Substitutions in a nanobody against a bacterial DUF2262 domain-containing protein

Target sequence: MSDIVIEKINWLNDNKDKIIDIFMEENGHYVDVINEMIESGDFKADKRISEKEFVRSLFVNNVTMYVKGSETDFCLDLEVEPDYLLGHLAYMEIDSEYEVEFCGMNG

Starting nanobody: QVQLQESGGGLVQAGGSLRLSCAASGNIATFFSIGWYRQAPGKEREFVAGIILNVLVYADSVKGRFTISRDNAKNTVYLQMNSLKPEDTAVYYCAAQLRLGDPTYWGQGTQVTVSS

Here is the predicted structure of the unmutated complex.
């Protein structure tokens, strides 16, 4: 059990760029949304944000794994700080073949 | 050394719920792993759910029905079991490892019986 968990954590750490790229394909538009809100005063910030700042705000809040024999799927709960996703939580899934999927937002 | 004490087992009808508790004698926030195994009569002990390197891990057979959680202030791990099925009938064991590669410490077990 622990060997599988360690393997998957190591994969996640080695593949952050892949996770970020897929997240940004779906959610990169928030940079423009947040910047429009900053200019209108609807989002409190000192200045406009860059794509790089948006990416740096992203962190994994939780990892959940489901194990069936030697196969493991795992789910990432992603959050941002500051709240550039406007209170939403992002969900991504990595299957046993390491295929990454953006699953949606809640919040 | 770690001592583990399970509680919360019992008899419940199919579709019902139970919450198991495992009280630990150590600081569970520092454990490499803590969680639950089960053993049905005539079967081998099988993994149910655990917290391993702060990752929540579930056997696929309990996905969506069981939830593991912990209360670090009470040094207690919980297994919330919902939508119980007769095949969930087993003795449930709390198990922990302090560090990677350490021996597993086991509780004495608590019986869960799910009637149809």
């Amino acid at each position: 059990m622990s060997d599988i968990v360690i393997e998957k954590i190591n994969w996640l750490n080695d593949n952050k760029d892949k996770i970020i790229d897929i997240f940004m394909e779906e959610n990169g538009h928030y940079v423009d949304v947040i910047n429009e809100m900053i200019e209108s005063g609807d989002f409190k910030a000192d200045k406009r944000i860059s794509e790089k700042e948006f990416v740096r705000s992203l962190f994994v809040n939780n990892v959940t794994m489901y194990v069936k024999g030697s196969e493991t799927d795992f789910c990432l709960d992603l959050e941002v700080e500051p709240d550039y996703l406007l209170g939403h939580l992002a969900y991504m899934e990595i299957d046993s073949e390491y295929e990454v999927e953006f699953c949606g937002m809640n919040g | 050394q770690v001592q583990l004490q399970e509680s919360g087992g019992g008899l419940v009808q199919a579709g019902g719920s139970l919450r198991l508790s495992c009280a630990a004698s150590g600081n569970i926030a520092t454990f490499f792993s803590i969680g639950w195994y089960r053993q049905a009569p005539g079967k081998e002990r099988e993994f149910v759910a655990g917290i391993i390197l702060n990752v929540l891990v579930y056997a696929d057979s309990v996905k969506g029905r069981f939830t593991i959680s912990r209360d670090n202030a009470k040094n207690t791990v919980y297994l919330q079991m919902n939508s119980l099925k007769p095949e969930d009938t087993a003795v449930y064991y709390c198990a922990a490892q302090l560090r990677l590669g350490d021996p597993t410490y086991w509780g004495q077990g608590t019986q869960v019986t799910v009637s149809s």

The starting site comprised the target's N-terminal M1 and S2, a hydrophobic helix face (V5, I6, I9) and an exposed strand edge from V63 onward. The nanobody's CDR2 did most of the work, pairing its backbone with that strand and leaning on the helix. Numbering is sequential along each chain, not an antibody scheme. All structures and binding effects here came from computation, with nothing measured. Substitutions were always in the nanobody and made on the parent, the best design so far.

Trial 1 made I52->L and V55->H. I52 had touched target M1, S2 and V5, while V55 sat among target V5, I9, V63 and M65. The variant ranked far lower and had no dependable binding pose. A polar histidine may have suited that greasy spot poorly, though the leucine could also have been responsible.

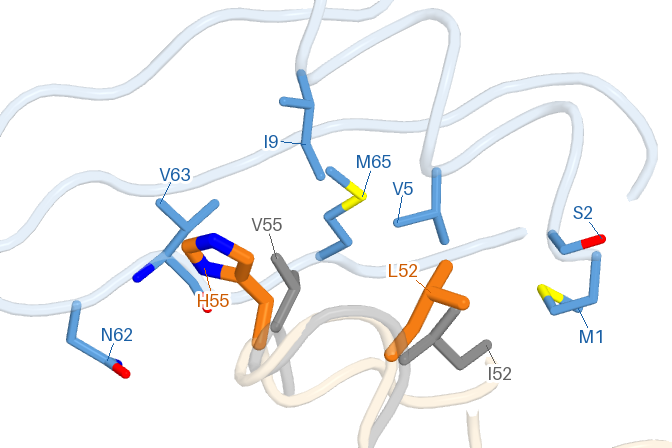
I52->L and V55->H overlaid on the parent's pose near target V5, I9 and M65, with old side chains gray, new ones orange and target residues blue. Here and below, any dashes link polar atoms that lie close in one sampled model; a bond that most other predictions lack is treated as absent in the text.

Trial 2 combined L56->F with A59->I. L56 had made backbone hydrogen bonds to target V63 and M65 and rested on T64, while A59 grazed V67. This design ranked higher and became the parent. F56 kept those contacts and reached target N62, whereas I59 still only grazed V67. The ring probably covered more of the strand, but isoleucine's preference for strand geometry could have helped too.

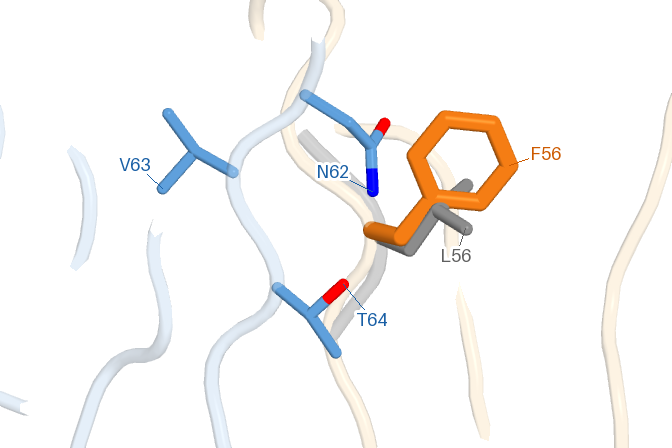
L56->F beside target N62, V63 and T64.

Trial 3 tried I52->M and L53->V, where I52 had met target M1, S2 and V5 and L53 had lain against I6 and I9. It ranked lower. M52 let go of S2 and the shorter V53 lost I6, suggesting thinner packing around the start of the helix.

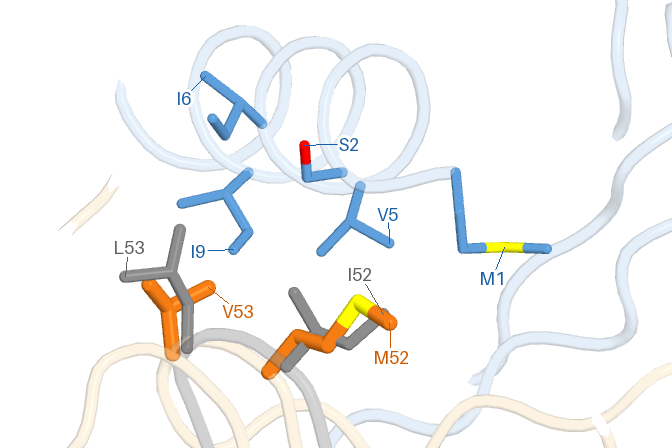
I52->M and L53->V near target M1, S2, V5, I6 and I9.

In trial 4, F32->L in CDR1 accompanied F56->I. F32 had touched target S2, and F56 had covered N62 and T64. The pair ranked below the parent. L32 hardly reached S2, and I56 kept its backbone bonds but lost N62, so either smaller side chain may have cost useful surface.

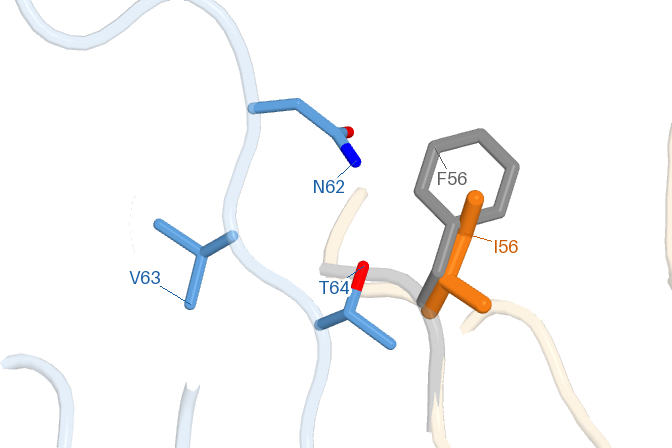
F56->I next to target N62, V63 and T64.

Trial 5 made F56->Q and I59->A, replacing the ring over target N62 and T64 and the isoleucine that brushed V67. The ranking fell. Q56 hydrogen-bonded to N62 and T64 and A59 still brushed V67, but nanobody I52 lost target M1 and S2. Exposed hydrogen bonds compete with water and may have added little.

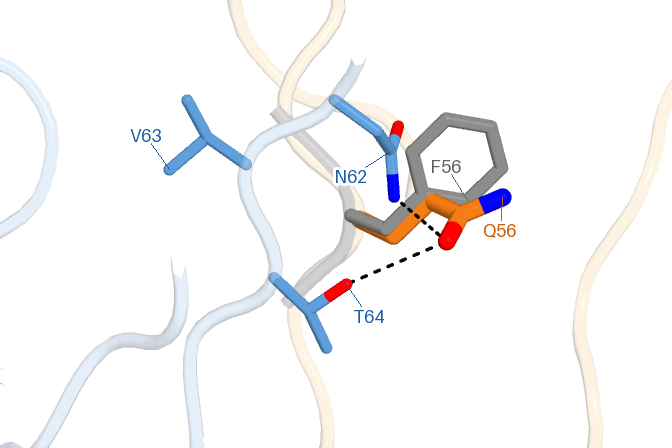
F56->Q with target N62, V63 and T64.

Trial 6 paired L53->P with F56->I. The leucine had leaned on target I6 and I9, and the phenylalanine on N62 and T64. The result ranked far lower. P53 made no lasting contact, and I56 retained only its backbone bonds. Although nanobody N54 gained a backbone bond to target V63, other contacts with target S2 and V5 disappeared. Proline's rigid backbone plausibly distorted the loop facing the helix.

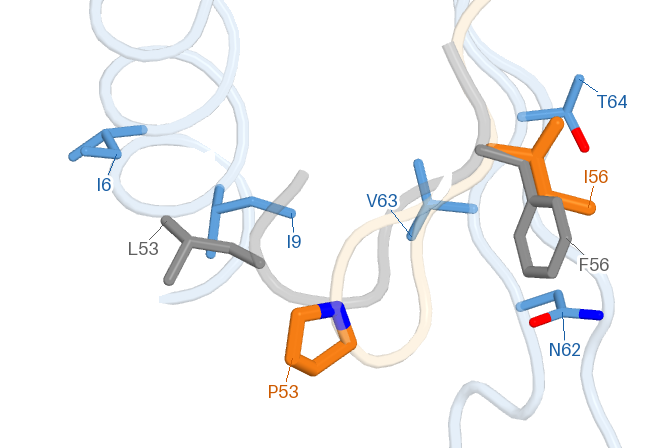
L53->P and F56->I near target I6, I9, N62 and T64.

Trial 7 introduced F56->E and Y58->G. F56 had covered target N62 and T64, while Y58 lay over T64 and Y66 and bonded to the backbone of M65 and V67. The design ranked far lower, and its pose moved. Both positions kept their backbone bonds and E56 hydrogen-bonded to T64, but G58 had no side chain to pack. Strand pairing apparently needed side-chain support, and glycine may also have loosened the strand.

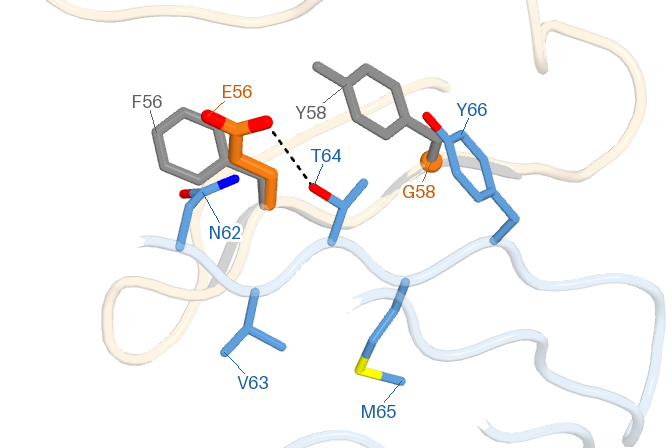
F56->E and Y58->G along target N62 to Y66.

Trial 8 tested L53->Y and V57->L. L53 had contacted target I6 and I9, and V57 had contacted M1 and M65. This one also ranked lower. L57 added target V67, but Y53 lost I6. The tyrosine may have fitted the helix less well, or leucine may have supported the strand less well than beta-branched valine.

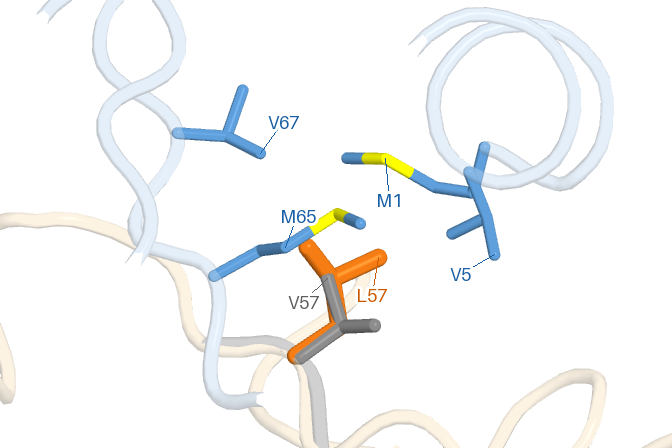
V57->L among target M1, V5, M65 and V67.

Trial 9 made V55->Y and Y58->R. V55 had nestled against target V5, I9, V63 and M65, while Y58 covered T64 and Y66 and paired with M65 and V67. The variant ranked higher and became the parent, in a different pose. Y55 packed against target I9, L12, N13 and V60 and hydrogen-bonded to N13. R58 touched target N62, hydrogen-bonded to T64 and formed a salt bridge with D77. Its backbone now paired with V63 and M65, so the strand register had slid by two residues.

Nanobody I52 moved from target S2 and V5 to I9, F32 left S2, and framework residues Y37 and F47 picked up target M1 and V5, respectively. The two substitutions may have cooperated, with tyrosine filling space between helix and strand and arginine anchoring the new register to an acidic partner.

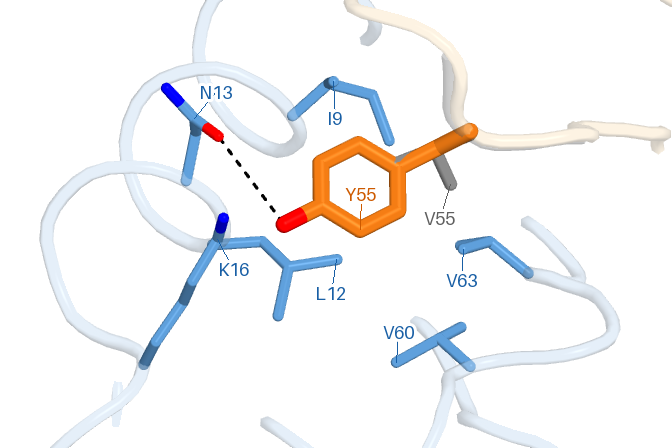
V55->Y near target I9, L12, N13 and V60, with the old nanobody overlaid on the new pose.

Trial 10 tried I52->V and V57->W. In the new parent, both old residues touched target I9, and V57 also met V63 and M65. The variant ranked far lower, with no reliable pose. Tryptophan was probably too large for the space between helix and strand, although shortening residue 52 may have contributed.

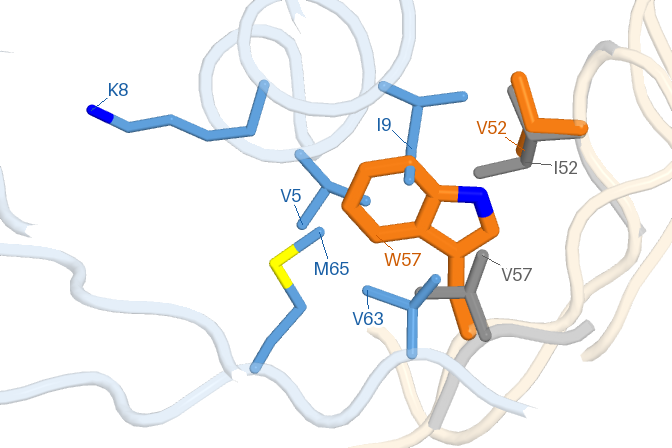
I52->V and V57->W overlaid on the parent's pose near target V5, I9, V63 and M65.

Trial 11 combined F32->Y with G101->E in CDR3. F32 had rested on target I6, and G101 had no consistent contact. It ranked about level with the parent, which was retained. Y32 kept I6 and hydrogen-bonded to target N10, nanobody Y37 gained target S2, and E101 made no lasting contact. The added hydrogen bond may have merely replaced one to water.

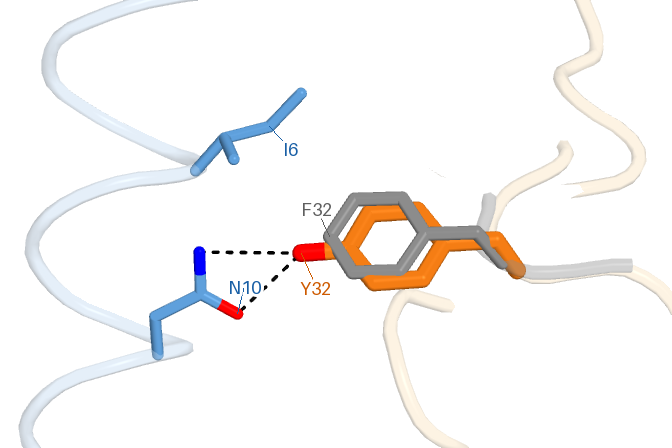
F32->Y beside target I6 and N10.

Trial 12 made F32->L and F56->D. F32 had packed against target I6, and F56 now had just its backbone bond to V63. The ranking dropped sharply. L32 scarcely touched I6, D56 lost the backbone bond and only skimmed N62 and V63, and nanobody L53 lost target N13. Aspartate is a poor strand former and may have frayed the pairing, on top of the reduced packing at 32.

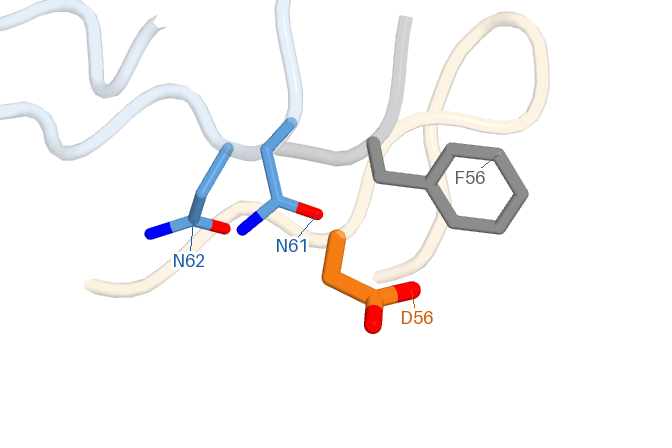
F56->D near target N61 and N62.

In trial 13, F56->G came with R58->K. F56 had bonded to the backbone of target V63, while R58 paired with the strand and engaged N62, T64 and D77. The design ranked far lower, and no trustworthy pose emerged. Glycine could have destabilized the strand, and lysine, despite its charge, lacks arginine's broad hydrogen-bonding group. Their effects could not be separated.

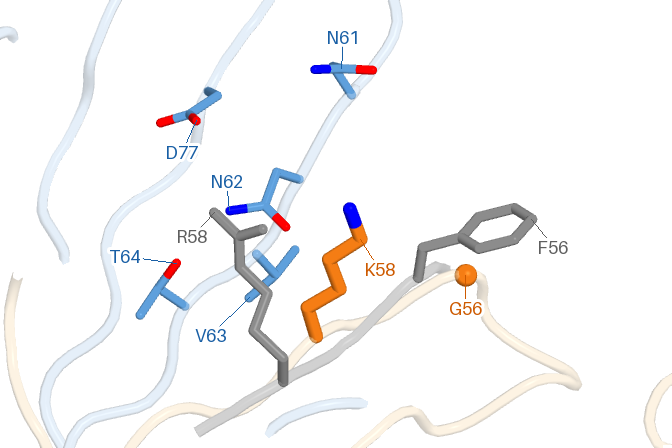
F56->G and R58->K near target N62, V63, T64 and D77.

Trial 14 paired L53->F with Y55->N. L53 had lain along target I9, N10 and N13, and Y55 had met I9, L12, N13 and V60. This ranked far below the parent, without a convincing pose. Asparagine likely could not fill the tyrosine's place, and the bulkier F53 may have crowded the helix.

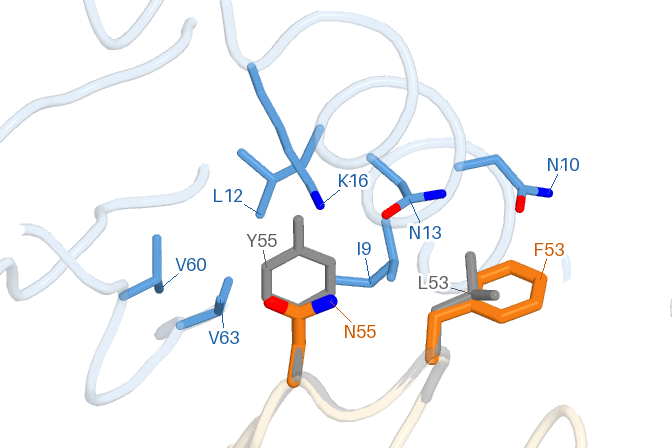
L53->F and Y55->N overlaid on the parent's pose near target I9, N10, L12, N13 and V60.

Trial 15 made T30->D and R58->Y. T30 had no regular contact, whereas R58 had engaged target N62, T64 and D77 and paired with V63 and M65. The variant ranked far lower, and the pose shifted. Y58 returned to the original register, pairing with target M65 and V67 and covering T64 and Y66, and the salt bridge was gone. The framework also lost target M1 and V5. Since D30 stayed off the target, the likeliest reading was that Y55 needed R58 to hold the newer register.

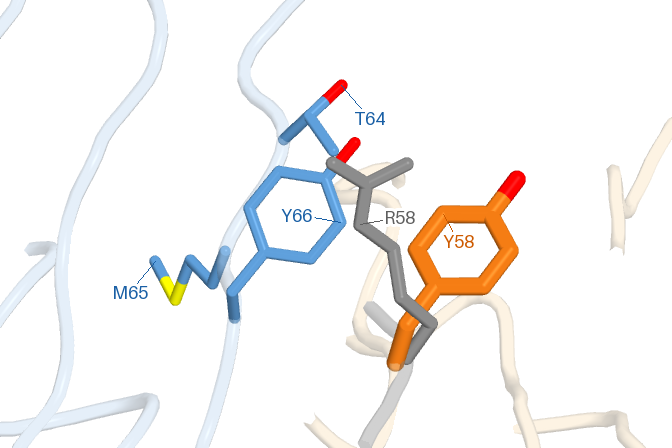
R58->Y beside target T64, M65 and Y66, with the old nanobody overlaid on the new pose.

Trial 16 tested Y55->W and F56->W. Y55 had packed among target I9, L12 and V60 and hydrogen-bonded to N13, while F56 paired with V63. It ranked much lower, and its placement on the target was uncertain. Adjacent tryptophans may have been too bulky, and the change removed tyrosine's hydroxyl.

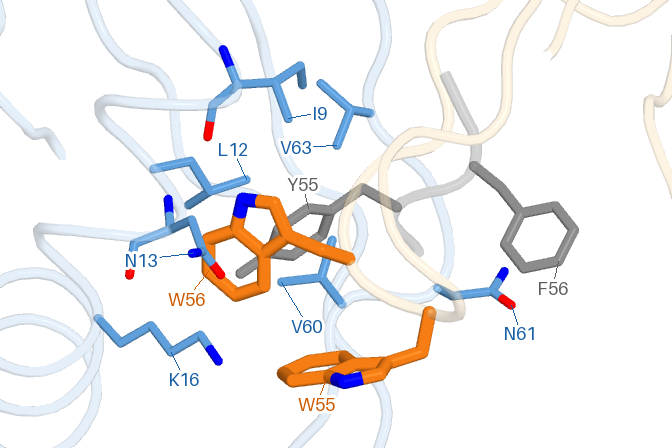
Y55->W and F56->W overlaid on the parent's pose near target I9, L12, N13, V60 and V63.

Trial 17 made V57->L and I59->S. V57 had touched target I9, V63 and M65, and I59 had brushed T64 and M65. The pair ranked far lower. L57 lost M65, S59 still brushed the same residues, and nanobody L53 lost target N13, while nanobody K63 and L100 gained target T64 and I6, respectively. These modest changes did not explain so large a drop, though replacing both beta-branched residues may have weakened the strand.

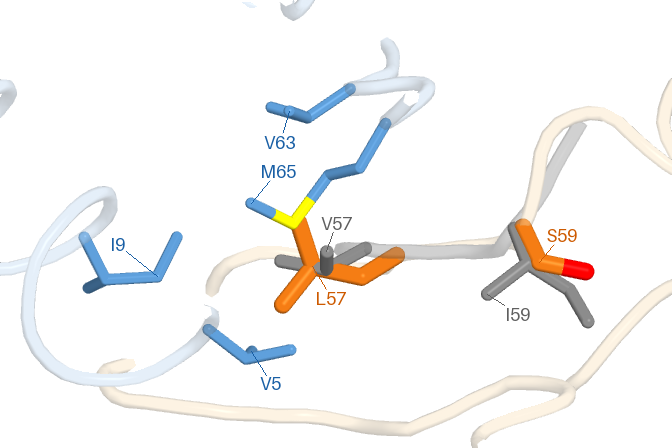
V57->L and I59->S near target V5, I9, V63 and M65.

The best design came from trial 9 and carried L56->F, A59->I, V55->Y and Y58->R. It ranked far higher than the start, and its predicted interface was confident.

Final nanobody: QVQLQESGGGLVQAGGSLRLSCAASGNIATFFSIGWYRQAPGKEREFVAGIILNYFVRIDSVKGRFTISRDNAKNTVYLQMNSLKPEDTAVYYCAAQLRLGDPTYWGQGTQVTVSS

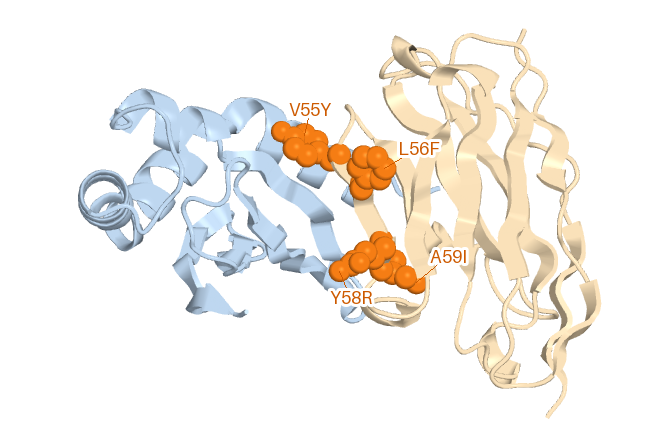
The whole final complex, with the target pale blue, the nanobody pale orange and side chains that differ from the start as orange spheres.

For this target, the predictions favored a CDR2 strand paired through nanobody positions 56, 58 and 60 with the backbone of target V63 and M65. The preferred side chains were arginine at 58, reaching target T64 and D77, together with tyrosine at 55, packing against target I9, L12 and V60 and hydrogen-bonding to N13. Around target I9, they favored aliphatic I52, L53 and V57. Phenylalanine or tyrosine at 32 covered target I6, framework Y37 and F47 covered target M1 and V5, and F56 and I59 may have mattered mainly by supporting the strand.

The predictions argued against glycine or acidic residues at 56, proline at 53, tryptophan at 55 to 57, larger side chains at 57, and giving up R58. Extra exposed hydrogen bonds brought no evident gain. Because every trial changed two residues, these preferences remained inferences at any single position.